User: A tryptophan sits on a strand of my target, a saccharopine dehydrogenase from Pseudomonadota, amid a largely hydrophobic site. What suits that surface in a 70-residue minibinder?

Target: MPHLSISSGIFEIAPEIATYMHRPDAAPIVLGYEWMAGATTVATLRVAEAFSRVHDIRISALVDEQDTGGPTVATDFEHLNRMLPAAMTRREGVYVWREGEEAKARFRAVDGRDIEAGGFSSIEVVGLAAATDAPNVQFDMAIGLSSTRRQGGPMSTEIIIELAGEDQKGKALHTRHGLIHPAGTAPLTGLSVALLLERLLGLDGQPPTAPGLYFPYQLLNAATYLQRLEQEGGELRELAVE

Starting binder: MEKVEIDFDDDNEEERKELIDEFSEKITEMDEFYQENGDDIDDDDRDKFMEFLNRYSNPYFALVEFLVSR

Modelled complex:
Amino acid sequence: MPHLSISSGIFEIAPEIATYMHRPDAAPIVLGYEWMAGATTVATLRVAEAFSRVHDIRISALVDEQDTGGPTVATDFEHLNRMLPAAMTRREGVYVWREGEEAKARFRAVDGRDIEAGGFSSIEVVGLAAATDAPNVQFDMAIGLSSTRRQGGPMSTEIIIELAGEDQKGKALHTRHGLIHPAGTAPLTGLSVALLLERLLGLDGQPPTAPGLYFPYQLLNAATYLQRLEQEGGELRELAVE
Amino acid sequence: MEKVEIDFDDDNEEERKELIDEFSEKITEMDEFYQENGDDIDDDDRDKFMEFLNRYSNPYFALVEFLVSR
């Protein structure tokens, strides 16, 4: 049976990788299922198609307080940050830990607000590095008031994706997009899990996925994911660059 | 502080397994400490965890990239 990891924490994957190292032919093992299950990464790869080289990737998630598990997630995130006030980040091609003031961050929300955030040690930092070879990858998170709720509507999840690098002609390019879902974070994850299970079990017209170690982006099709996302009312929206 | 480097050649499979096992064991120790103590970790214990992470995370996650690339 394929082994799926449902974990948003970079630390929860260690036993699964150890399992793979000791029994590499036993089953396919897919990392990073718990929070986004590759949704952020496939959206980033879609944006990256405009680049010949991605140099910087910055992901900033704004999770609404009213989202599933909002108050509990905020409490757990706050406790983890007090215990280990550091965020795993990729800088100049190596993995380092942002500590103290460097673990603090700011980003601009969809509605233009300046949001205070903290570094988040997401496994997607490693996945994005593997997928893009970008030397700089950073993931930050904030829990608060989503742009849609601030404007009087229901909550949403908004994940800001910023890329910098070179376009297909070698000229400097900087992009900013929002991965947005009006029903919060759970649908982003759920769509990924459904598509991953179909690919793993061979329910998509191909043989089941062979044993190995995978990030979700290796088993997902970005065009398919985004088409299905739009059918649910979500979107990948181009935003003004600062 | 000296960073650990590891060669990803097929000849070093046992060294790679040792890195994975040592990292997994330390992460388990950290997780158990968190479950038992929450934010009551003292500075000395925190510094030890950070020293381990700063020393081993880069070779560990570089190995993860290698493993998924086949």

Expert: Binder helix 2 lies across that tryptophan, W97, and nearby Y95, while helix 1 meets the target's helical stretch from F11 to H22. All structures and binding outcomes here are computed, not measured. The parent is the best design so far; changed residues belong to the binder, and those they touch to the target.

User: The first round is I20A/N58D. I20 rests on I17, A18 and M21; N58 touches V94 and hydrogen-bonds to Y95's backbone. Would this bind less well?

Expert: No, it is predicted to bind better and becomes the parent. A20 only grazes those residues, D58 keeps both contacts, and binder K17 reaches H22. A smaller residue may let helix 1 settle, but neither change is tested alone.

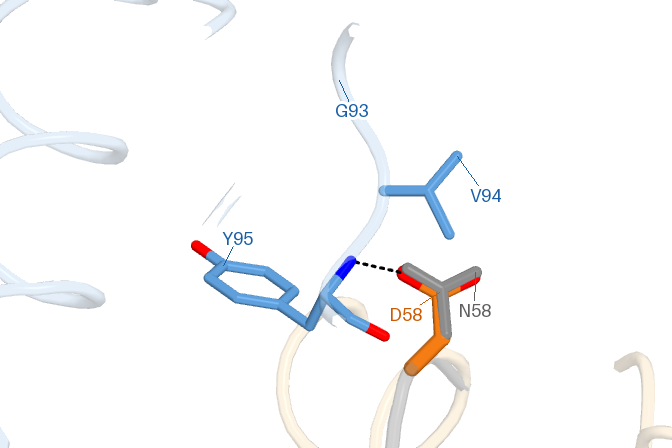
N58D by target G93, V94 and Y95, with the old side chain gray, the new orange and target residues blue. Throughout, dashed lines are the polar contacts of just the one model drawn; the text counts only contacts that most of the models share.

User: In R16K/M30G/E65N/L67A, R16 grazes M21 and M30 has no lasting contact. E65 salt-bridges R90 and hydrogen-bonds to Y95; L67 touches Y20, M21 and L213. Would you expect a destabilised complex?

Expert: Yes, severely, with no reliable placement predicted. Asparagine cannot form the salt bridge, alanine offers little packing, and glycine may loosen helix 1.

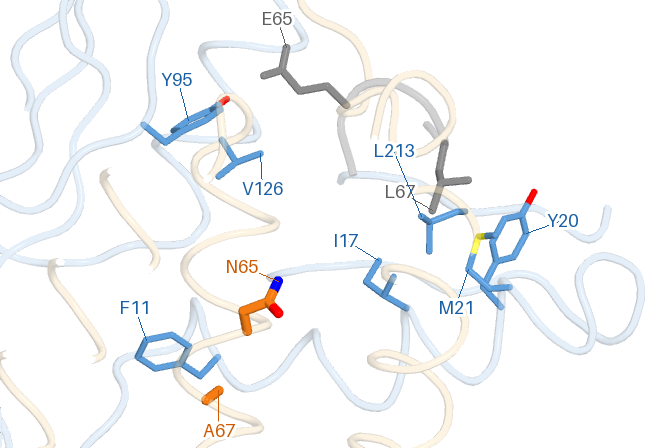
E65N/L67A laid onto the parent's pose, near target Y20, M21, Y95 and L213.

User: For K17R/I27V/Y34F/D58N, K17 touches M21 and H22, I27 touches F11 and A14, Y34 touches M83, and D58 holds V94 and Y95. Variant and parent bind about equally: true or false?

Expert: True, as predicted, so the parent stays. R17 drops H22, F34 adds L84, and the others keep their partners, as suits conservative changes.

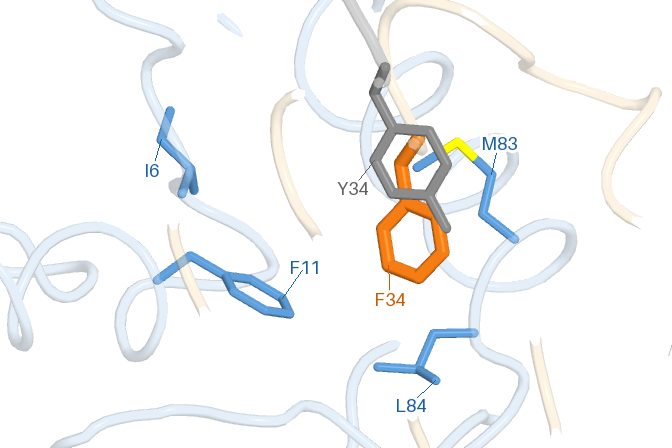
Y34F beside target I6, F11, M83 and L84.

User: Does Q35S/S57M/D58Y/L67F compromise recognition? Q35 has no stable partner, S57 hydrogen-bonds to W97, D58 to Y95's backbone, and L67 touches Y20, M21 and L213.

Expert: Yes, predicted recognition suffers greatly. M57 and Y58 still pack but lose those hydrogen bonds, F67 loses L213, and binder R46 loses its bond to M83. Added bulk may unseat helix 2.

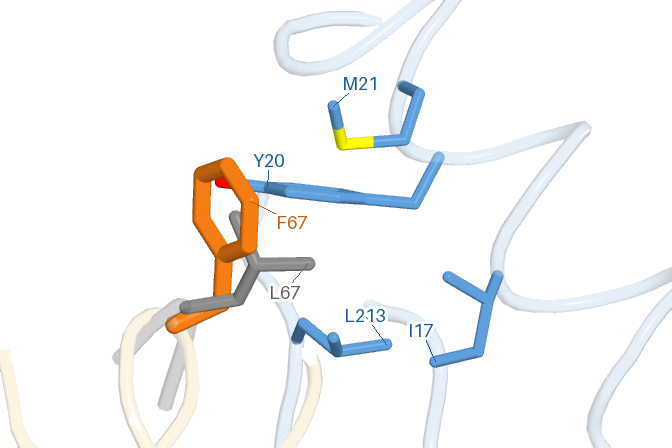
L67F among target I17, Y20, M21 and L213.

User: Would D21N/F23I/D58T/Y60K bind less well? D21 hydrogen-bonds to H22, F23 brushes A14, D58 bonds to Y95, and Y60 lies on I17.

Expert: Yes, far less well in the prediction, which finds no dependable pose. Lysine beside hydrophobic I17 is one suspect among the four.

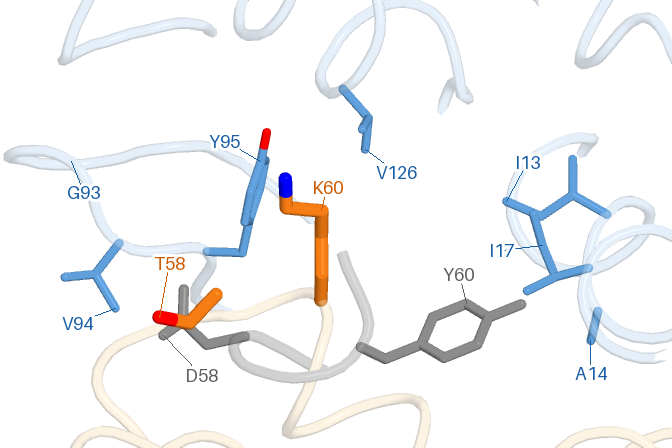
Y60K/D58T overlaid on the parent's pose, near target I17, V94 and Y95.

User: In K3E/K17H/L53Q/Y60Q, K3 skims the Y95 strand, K17 touches M21 and H22, L53 meets F11, L84 and W97, and Y60 meets I17. Is the complex destabilised?

Expert: Very likely, and badly: the binder cannot be placed with confidence. Polar glutamines probably suit these greasy patches poorly.

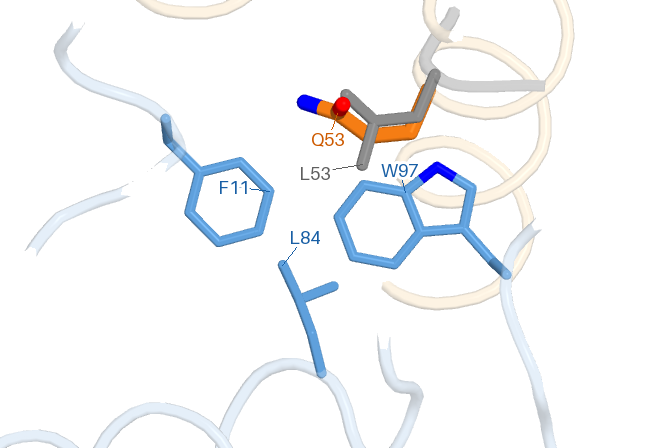
L53Q with target F11, L84 and W97.

User: Take R16K/Y34F/Y60F/A62K. R16 grazes M21, Y34 touches M83, Y60 touches I17, and A62 brushes Y95. Is it true that binding stays about equal?

Expert: False; predicted binding improves, making this the parent. K16 and F34 keep their contacts, F60 covers A14 and I17, and K62 lies on Y95 and hydrogen-bonds to G93's backbone. Binder F23 and L63 gain packing too. The greasier ring and lysine's reach plausibly help, though neither is isolated.

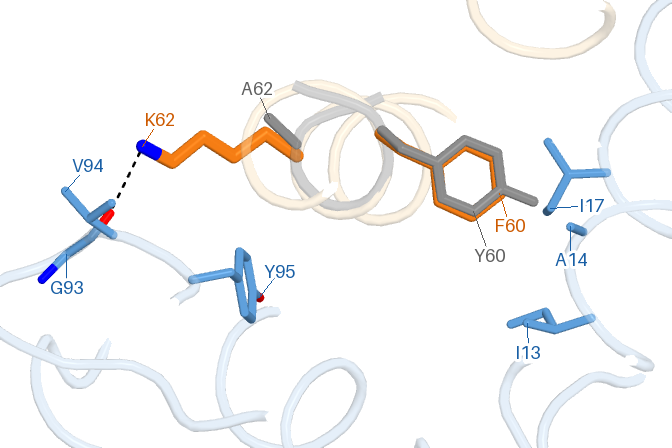
Y60F/A62K near target A14, I17, G93 and Y95.

User: Does S24T/G38P hurt recognition? S24 sits against A14; G38, in a loop, has no regular partner.

Expert: No, predicted recognition is unaffected, and the parent stays. T24 hydrogen-bonds to A14's backbone and touches P15, while P38 skims H79 and M83. The extra contacts bring no evident gain.

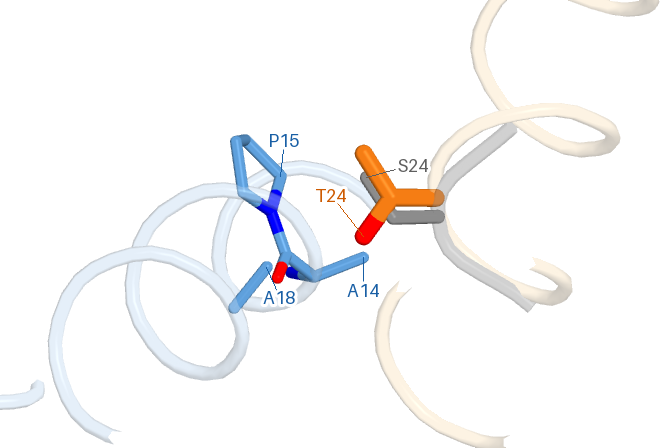
S24T by target A14, P15 and A18.

User: Would E22Q/I27T weaken binding? E22 makes no steady contact, and I27 touches F11 and A14.

Expert: No, it should bind about as well, by prediction, and is not kept. Q22 remains free and T27 retains only F11. With valine also tolerated, position 27 seems undemanding.

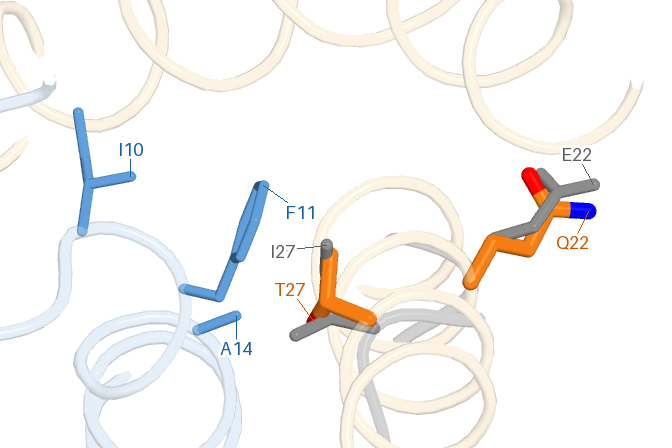
I27T/E22Q with target I10, F11 and A14.

User: In M50L/L53V/L63F/V64T, M50 spans L84, A86, W97 and E99, and L53 touches L84 and W97. L63 meets M21; V64 meets I17, V126 and F215. Would you expect destabilisation?

Expert: Yes, the complex is likely less stable. L50 loses A86 and W97, V53 trades L84 for F11, F63 only grazes its neighbours, and T64 loses V126. Thinner hydrophobic packing is the probable cause.

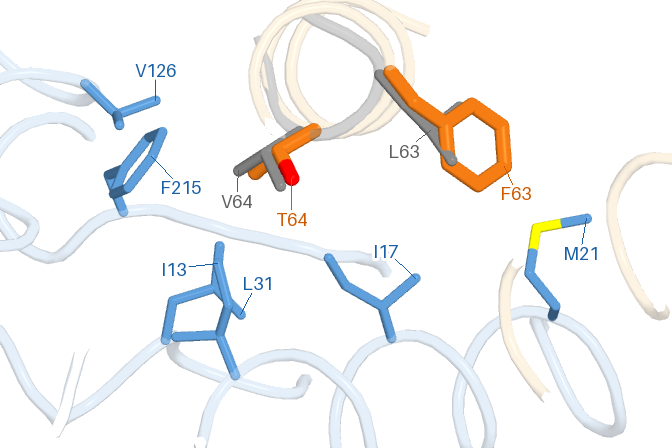
V64T/L63F near target I17, M21, V126 and F215.

User: With K3I/R46K, K3 brushes V94 and Y95, while R46 hydrogen-bonds to M83's backbone and touches P85. Equal binding, true or false?

Expert: True, about equal in the prediction, so the parent stands. I3 brushes V94 and K46 merely skims R82 and M83, suggesting that the hydrogen bond is dispensable.

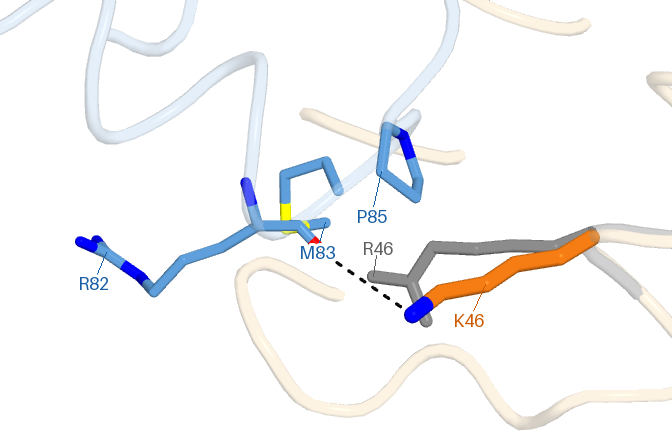
R46K beside target R82, M83 and P85.

User: Does I27L/F60P compromise recognition? I27 touches F11 and A14, and F60 covers A14 and I17.

Expert: Yes, the predicted loss is large. L27 keeps F11, but P60 has no lasting contact and binder S57 lets go of W97. Since position 27 tolerates other changes, proline distorting helix 2 is the likelier cause.

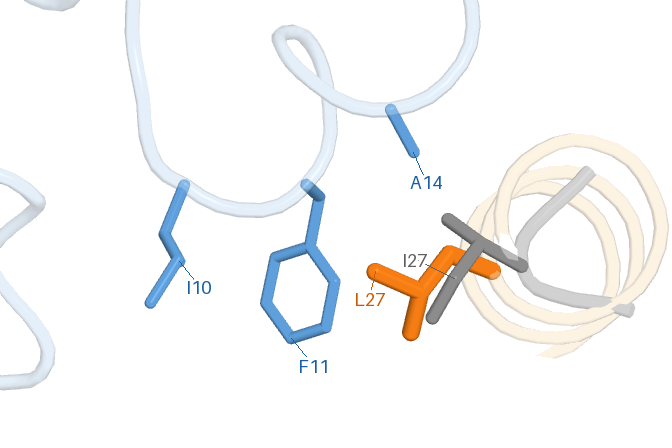
I27L against target I10, F11 and A14.

User: Would A20L/M30V bind less well? A20 rests on A18, and M30 grazes L84.

Expert: Yes, predicted binding is weaker. L20 touches A14, I17 and A18, but V30 has no steady partner, and binder L53 and F60 lose L84 and I17. Leucine may prop the helices off the target, or valine may weaken helix 1.

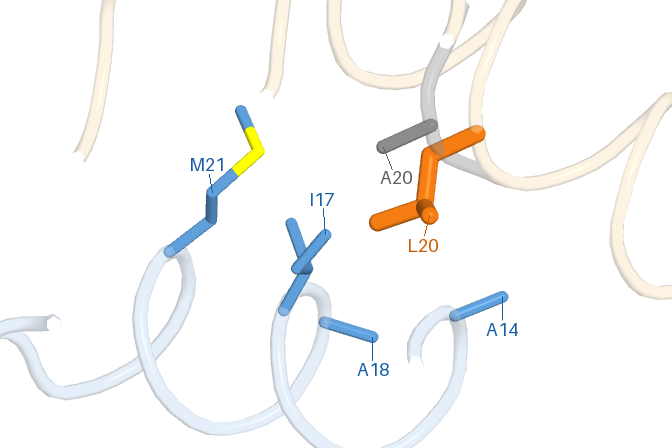
A20L among target A14, I17, A18 and M21.

User: In F34I/L53V/F61I/V64L, F34 touches M83, and L53 touches L84 and W97. F61 nests among I10, M88, Y95, I123 and V126; V64 meets I17, V126 and F215. Is the complex destabilised?

Expert: Yes, greatly, in the prediction. I34 keeps M83, but V53 loses L84, I61 loses M88 and I123, and L64 swaps V126 for L31. Isoleucine probably underfills the ring's pocket, and leucine may crowd its own.

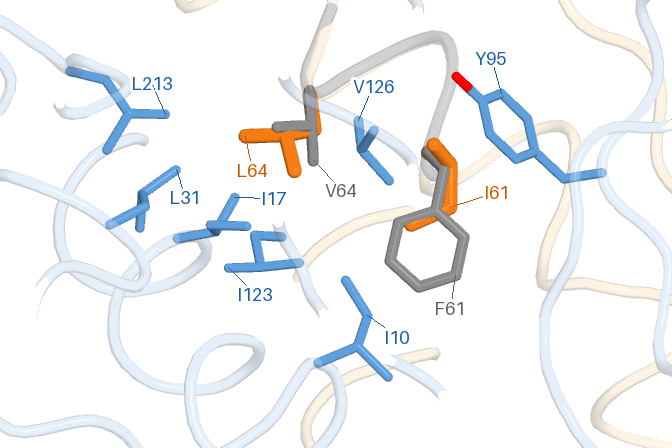
F61I/V64L near target I10, I17, L31, Y95, I123 and V126.

User: For R46I/F60L/L63F/V64F, R46 bonds to M83, F60 covers A14 and I17, L63 meets M21, and V64 meets I17, V126 and F215. Binding is about equal: true or false?

Expert: False; predicted binding is far worse. I46 only brushes M83, L60 loses I17, and F63 moves from M21 to I17. F64 gains I13, L31 and L213 but loses V126, perhaps being too big to seat properly.

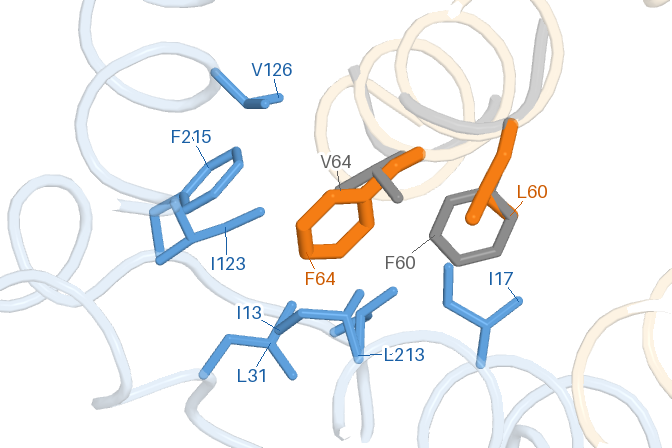
V64F/F60L near target I13, I17, L31, V126 and F215.

User: Which design comes out best, and what does this target want?

Expert: The round seven design, carrying R16K/I20A/Y34F/N58D/Y60F/A62K, is predicted to bind best: MEKVEIDFDDDNEEEKKELADEFSEKITEMDEFFQENGDDIDDDDRDKFMEFLNRYSDPFFKLVEFLVSR

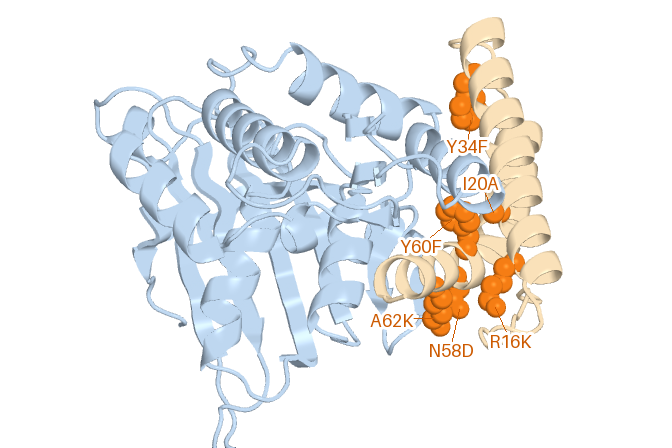
The final complex, target pale blue and binder pale orange, with side chains that differ from the start as orange spheres.

The predictions favor a closely fitted hydrophobic face on binder helix 2: M50 and L53 against target W97, aromatic rings at 60 and 61, compact V64, and leucines at 63 and 67 against target M21. Around it, they favor polar partners: binder S57 for target W97, D58 or N58 for Y95's backbone, K62 for G93's backbone, and E65 for R90 and Y95. On helix 1, they favor a small residue at 20, while 24 and 27 allow some variety.

They disfavor proline within helix 2, polar residues at 53, 60 or 64, and extra bulk at 57, 58, 64 or 67. These lessons come from grouped changes, so each single assignment remains an inference.